User: How does a binder grip a surface where greasy side chains lie among hydroxyls, acids and backbone groups, when any polar atom it covers must give up water? My target is a lipocalin-like domain-containing protein from an unclassified Geobacter, and my starting point is a 69-residue minibinder.

Target: MKRSLCLITIFMLIAIGCSKPETRLIGKWKSPTVQGFVAEFNKDNTGFTSTVVPGHAGKIAAEMNKLPFKWTISKDGKIKINEDKAEYFGKLAGNTLELEVNGATVVLEKAK

Starting binder: GYVERSIRLVYPVPVKGGTVYVDKTFAYELPANLEELPPEEREREIRKARRKVGQEIAREYARVAFANQ

Structure prediction before any mutation:
């Protein structure tokens, strides 16, 4: 009985401790301050940002509100993003993603 | 060739403490001979221009939102 509990505990600790930065980055991220802003990072090193724009302008942007990008991440969690002709940099720290965009820090949190 | 067109848009951006409005003229390009193109080619050019404007609308929305967080 105790050997089975010990084995389960070791397996869970190993699984938690083996997450790679790219595995933690892959997925959906949301801004706690800018409602409707989403950044998604895909397994194939692509991604997009999107927002919800209200009204007539939002209807123009609806199918085209996604801004595609490509990304890489280093072992220490530093992120490079290429969108169109621009480069952006970021850092993955736990459950927080920080992006530096035009001198502003964009802080995102992992969505479920 | 291509000729430049523009569209002026006014739209709200929710920010801390209220609303900031974007009031901006967005430029786009269409072929000078658009009405002479085959229908499929004409539709493709229109969709391309709308995609670029839509992306710029979304980019400006996010820029204003994050600048005022």
């Amino acid at each position: 009985m105790k050997r089975s509990l010990c084995l389960i505990t070791i397996f869970m600790l190993i699984a938690i401790g083996c997450s790679k930065p790219e595995t933690r980055l892959i997925g959906k991220w949301k801004s706690p301050t800018v409602q409707g802003f989403v950044a998604e990072f895909n397994k194939d090193n692509t991604g997009f940002t999107s927002t919800v724009v209200p009204g007539h302008a939002g209807k123009i942007a609806a199918e085209m509100n996604k801004l595609p990008f490509k990304w890489t991440i280093s072992k220490d969690g530093k992120i490079k993003i290429n969108e169109d002709k621009a480069e952006y940099f970021g850092k993955l720290a736990g459950n927080t993603l920080e992006l530096e965009v035009n001198g502003a820090t964009v802080v995102l949190e992992k969505a479920k | 060739g291509y000729v430049e067109r523009s569209i002026r848009l006014v739209y709200p951006v929710p920010v801390k403490g209220g609303t900031v409005y974007v009031d901006k003229t967005f430029a786009y390009e269409l072929p000078a001979n658009l009405e002479e193109l085959p229908p499929e080619e004409r539709e493709r050019e229109i969709r391309k221009a709308r995609r670029k404007v839509g992306q710029e609308i979304a980019r400006e929305y996010a820029r204003v939102a994050f600048a005022n967080q």

Model: It has to match both shape and chemistry. Every structure and outcome here is computed, with no experimental confirmation.

The binder's first strand lies against target V53, P54, A57 and I60. Its helix runs from target M64 past V53 to V34, F37 and V106, and its last residue hydrogen-bonds to target T33 and T105. Each variant is compared with the template, meaning the best design so far.

User: What does I57Q in the binder's helix do?

Model: It underperforms in silico. Binder I57 nestles among target V53, A57, I60 and A61, all nonpolar. With glutamine, the binder has no reliable placement, so its new contacts are unknown. An amide probably finds little in that patch to replace the water it sheds.

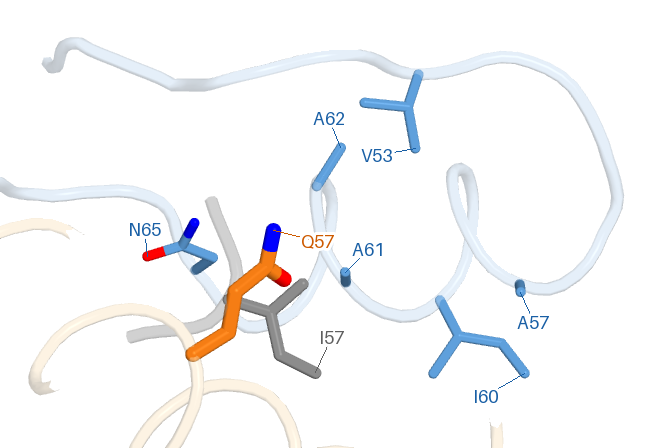
Binder change I57Q, with the old side chain gray, the new one orange, and target residues including V53, A57, I60 and A61 blue. Each close-up shows one of several predicted models, with close polar atoms joined by dashes; the discussion ignores those that don't recur across predictions.

User: And Y61S, a turn along the helix?

Model: That is predicted to be very damaging. Binder Y61 lays its ring against target V53 and P54 and hydrogen-bonds to the backbone of target V52. The variant's pose is uncertain. Serine keeps a hydroxyl, but presumably lacks the reach and surface to do either job.

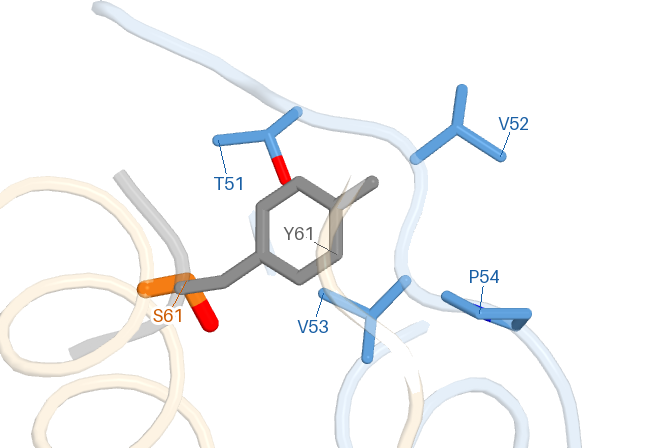
Binder change Y61S, overlaid on the template's pose beside target T51, V52, V53 and P54.

User: What about I57K?

Model: The variant is far less likely to bind, by the model, and no dependable arrangement emerges. Lysine would bring a charge into the nonpolar patch that binder I57 covers. Burying a charge generally costs more than burying an amide, which may be why it fares worse than glutamine.

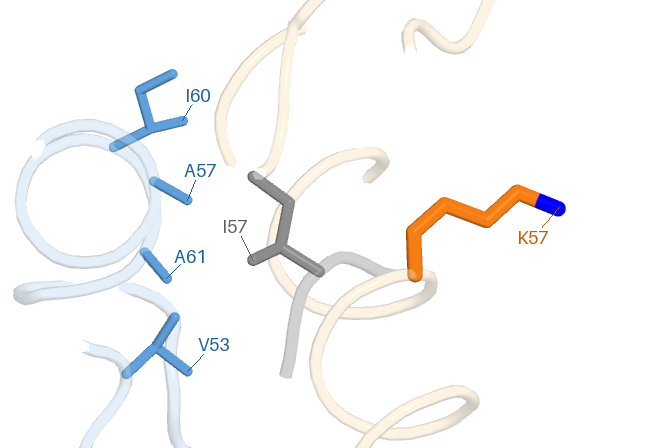
Binder change I57K, overlaid on the template's pose beside target V53, A57, I60 and A61.

User: How does F66K, near the end of the helix, fare?

Model: The modelled interaction gets much weaker. Binder F66 rests against target S31, V34, F37 and V106, whereas the lysine variant cannot be placed with confidence. A flexible, charged chain seems a poor substitute for a flat ring on this largely hydrophobic surface.

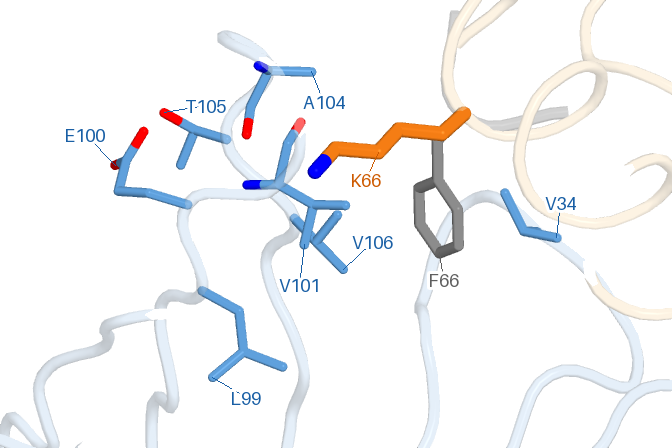
Binder change F66K, overlaid on the template's pose near target V34, V101, A104 and V106.

User: Moving to the binder's first strand, what does L9V do?

Model: It is predicted to be tolerated, with no clear gain or loss. Binder L9 leans on target I60, and the shorter valine meets target A57 instead, trading one nonpolar contact for another.

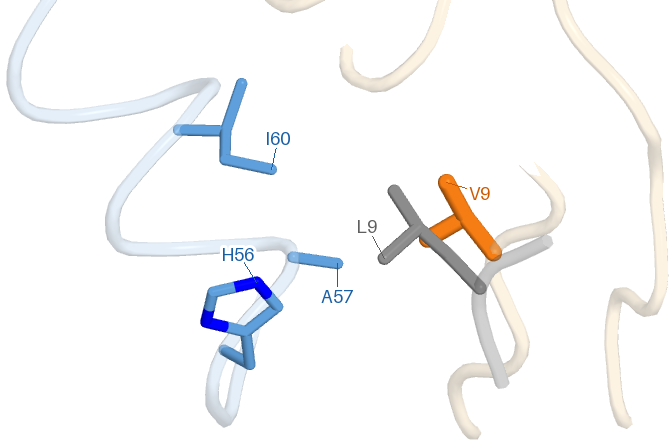
Binder change L9V beside target H56, A57 and I60.

User: And L9A?

Model: This is predicted to be harmless too. Alanine gives up target I60 and only grazes target A57, which suggests that binder position 9 contributes little. The starting design remains the template.

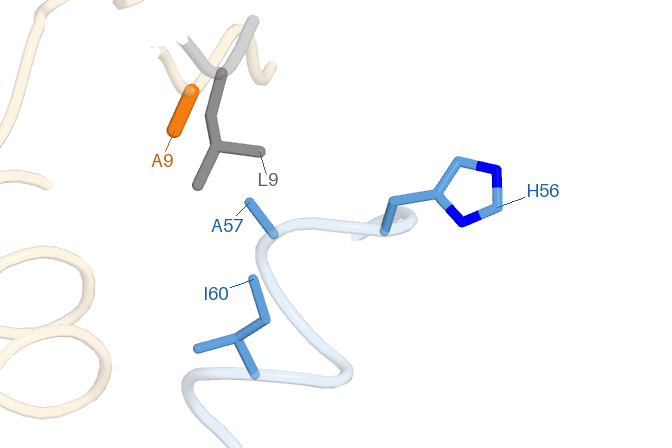
Binder change L9A beside target H56, A57 and I60.

User: What happens with A62R in the binder's helix?

Model: It outperforms the template in silico. The alanine touches only target F37. Arginine keeps that contact, hydrogen-bonds to target T49 and forms a salt bridge with target E83. Its hydrocarbon stem appears to suit the aromatic neighbour while its charged tip reaches polar partners beyond. A62R joins the template.

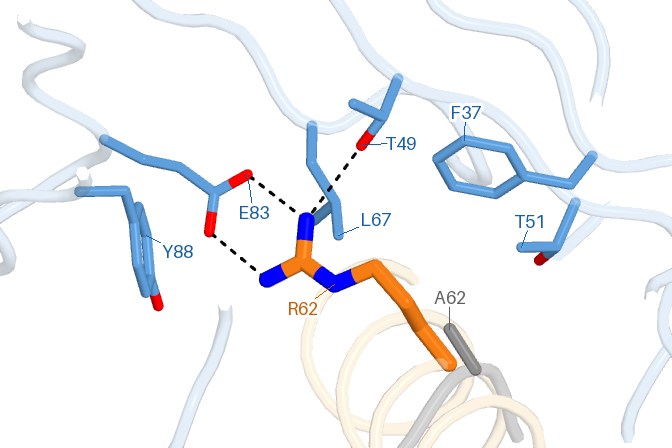
Binder change A62R among target residues including F37, T49, T51 and E83.

User: Suppose Y11W, Y61E and F66V come together?

Model: The combination is predicted to be very harmful. In the template, binder Y11 on the first strand covers target V53 and A57, binder Y61 meets target T51, V53 and P54, and binder F66 occupies the patch around target F37. The variant has no trustworthy pose. Replacing the helix's rings with an acid and a small branched group plausibly costs packing, but no single change can be blamed.

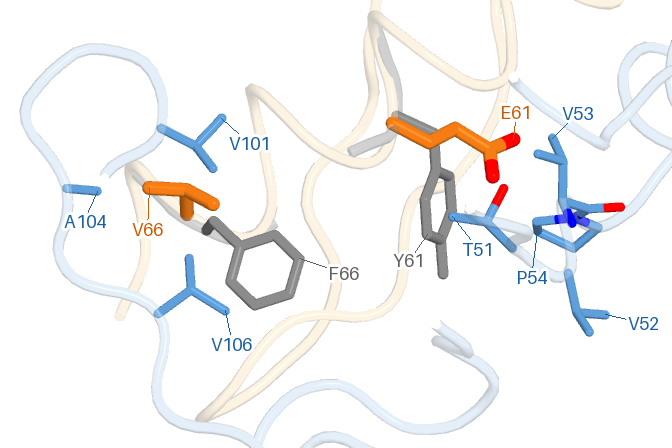
Binder changes F66V and Y61E, overlaid on the template's pose near target T51, V53, P54, V101 and V106.

User: How about G54M, I57T and Y61D, all in the helix?

Model: The modelled interaction gets weaker. Binder G54 only brushes target I60, A61 and M64, and methionine there settles against M64. However, threonine keeps no stable hold on the isoleucine's patch, and aspartate merely skims target N65 in place of the tyrosine's packing.

The binder also shifts. Its L9 and Y11 lose their contacts, while its F66 gains target V101 and A104 and its Q69 gains target V34. The losses apparently outweigh the gains, though the three changes cannot be separated.

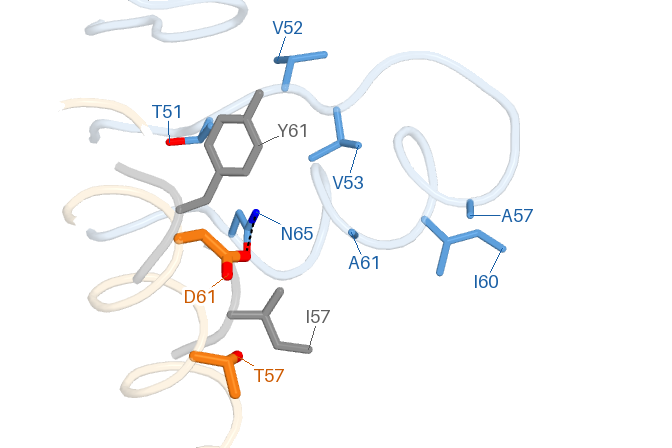
Binder changes Y61D and I57T near target T51, V53, A57, I60 and N65.

User: What does Q69E do at the binder's tail?

Model: It makes the design less likely to bind, by the model. Binder Q69 hydrogen-bonds to target T33 and the backbone of target T105. Glutamate keeps only the T33 bond, perhaps because a carboxylate cannot donate hydrogen bonds as an amide can. A new bond from binder R50 to the backbone of target I60 does not appear to compensate.

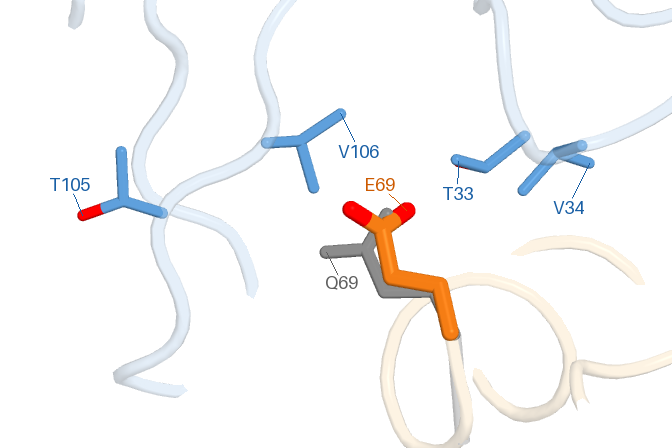
Binder change Q69E beside target T33, V34, T105 and V106.

User: And A58I, within the helix?

Model: It is predicted to be highly advantageous. Binder A58 touches target N65, whereas isoleucine fits against target T51, A61 and M64, probably filling space that a methyl group leaves open.

Nearby contacts adjust as well. Binder R47 and R50 meet target E63 and I60 respectively, and binder Q55 leaves target L67 to hydrogen-bond with target D84. Binder R59 loses its salt bridge to target E83, and binder Y61 its contact with target P54. The template now carries A58I and A62R.

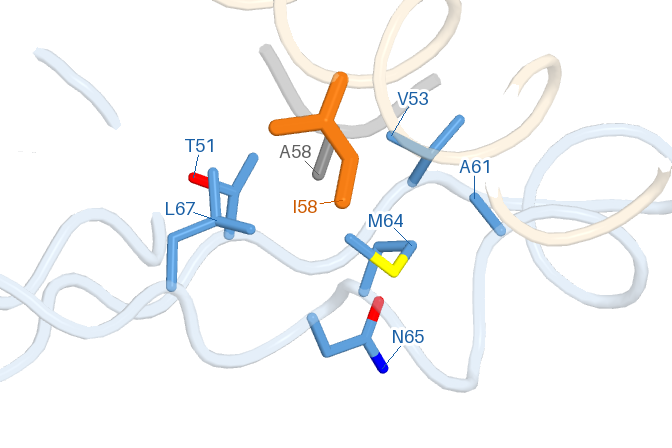
Binder change A58I among target residues including T51, A61, M64 and N65.

User: What if R62A puts the alanine back on this template?

Model: The variant underperforms by a wide margin in silico. Binder R62 lies against target F37 and T51, hydrogen-bonds to target T49 and T51, and pairs with target E83. Alanine hardly reaches F37. Binder R59 regains the bridge to E83, but binder I58 loses target M64 and binder F66 loses target V101. This suggests that position 62 offers more than a nearby positive charge, and the arginine stays.

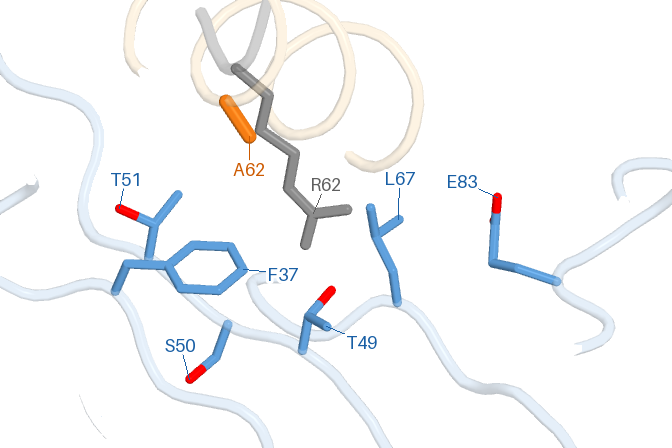
Binder change R62A among target residues including F37, T49, T51 and E83.

User: What comes of Y11H, G54A and Y61A together?

Model: They are predicted to be strongly damaging. Histidine keeps target A57 but loses target V53. Alanine at binder position 54 sits against target A61 and M64, while alanine at 61 has only glancing contact where the tyrosine covers target T51 and V53. Binder R47 also loses its salt bridge to target E63. Removing the Y61 ring is a likely contributor, given Y61S, but this variant does not isolate it.

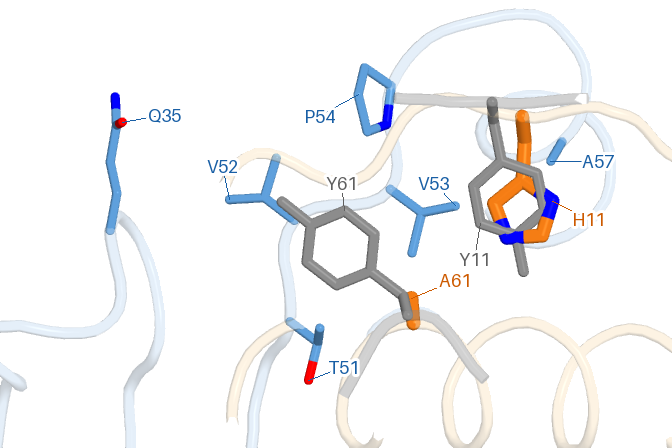
Binder changes Y61A and Y11H near target T51, V52, V53, P54 and A57.

User: And G54P, I57V and Q69M?

Model: Binding becomes much less likely, by the model, and the pose is too uncertain for contacts to explain why. Proline can disrupt a helix, valine offers less surface to the patch around target I60, and methionine cannot reproduce the amide's bond to the backbone of target T105. Any of these could contribute.

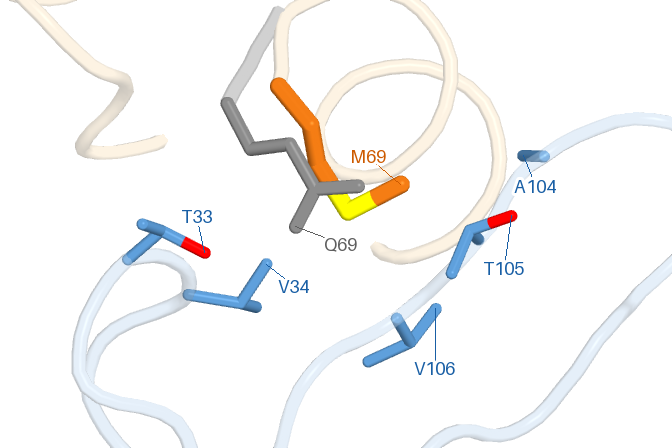
Binder change Q69M beside target T33, V34, A104, T105 and V106.

User: What about Y11V, E36D and Q55R?

Model: This set is predicted to be helpful. Binder Q55, in the helix, touches target M64 and hydrogen-bonds to target D84. Arginine keeps M64 and lies against D84, forming a salt bridge. Valine only brushes target V53 and A57, which binder Y11 covers, and binder loop position 36 has no lasting target contact with either acid. Binder R50 and R62 lose their packing with target I60 and F37 respectively.

The new charge pair is a plausible source of the gain, but the credit belongs to the set. All three changes enter the template.

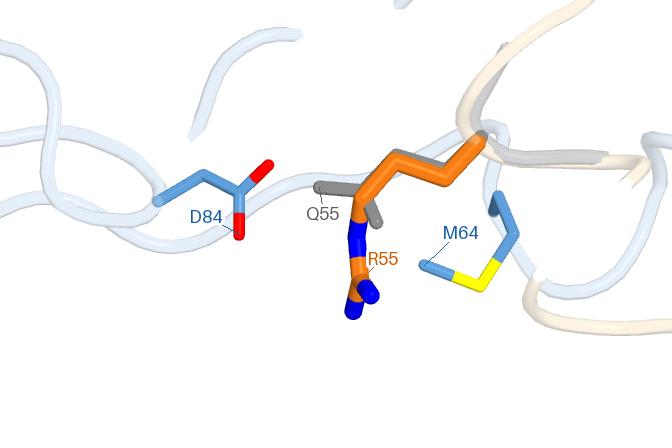
Binder change Q55R beside target M64 and D84.

User: How does F66P fare?

Model: The modelled interaction gets far weaker. Binder F66 sits among target V34, F37, V101 and V106. Proline makes no consistent contact, and the binder adopts a different pose. Losing the ring and straining the helix may both matter, and the template is unchanged.

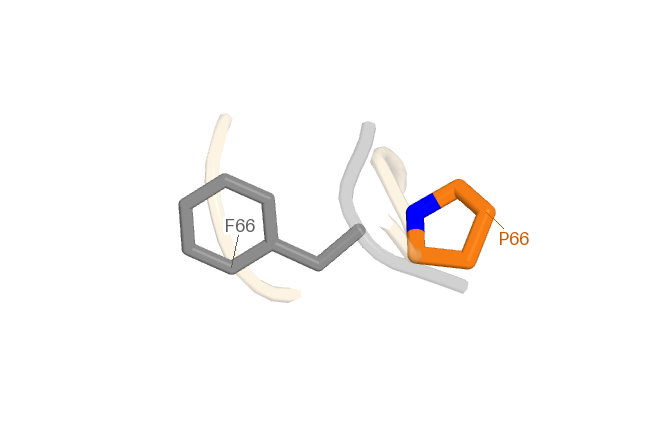
Binder change F66P, with the template overlaid on the variant's pose and no target residue near enough to draw.

User: Which design comes out best overall?

Model: The one carrying Y11V, E36D, Q55R, A58I and A62R. It far outperforms the starting design in silico, and its interface is predicted with confidence.

Final binder: GYVERSIRLVVPVPVKGGTVYVDKTFAYELPANLEDLPPEEREREIRKARRKVGREIIREYRRVAFANQ

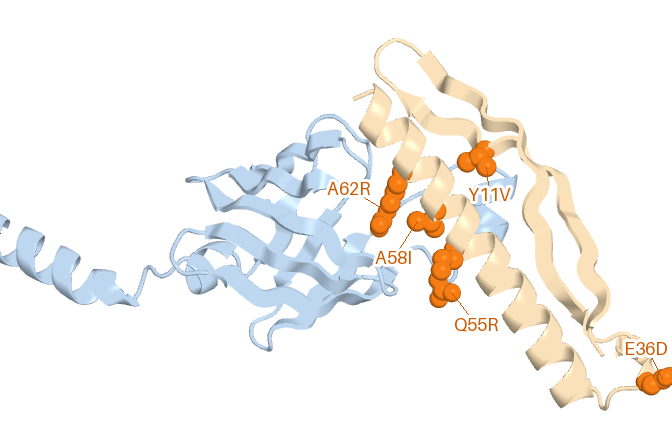
The whole final complex, with the target pale blue, the binder pale orange and side chains that differ from the start as orange spheres.

User: So what does this target want from a binder?

Model: The predictions favor a helix with a substantial nonpolar face. Isoleucine suits binder position 57, against target V53, A57, I60 and A61, and position 58, against target T51, A61 and M64. Tyrosine at binder 61 covers target V53 and P54 while bonding to the backbone of V52, and phenylalanine at binder 66 fills the patch around target V34, F37 and V106.

Around that face, they favor long polar side chains with specific partners. These are arginine at binder 62 for target T49, T51 and E83, glutamine at binder 69 for target T33 and T105, and, less certainly, arginine at binder 55 for target D84. The strand looks more forgiving, since binder position 9 accepts smaller residues and 11 accepts valine, at least alongside its companion changes.

The predictions argue against glutamine or lysine at binder 57, shrinking 61 or 62, lysine or proline at 66, and glutamate at 69.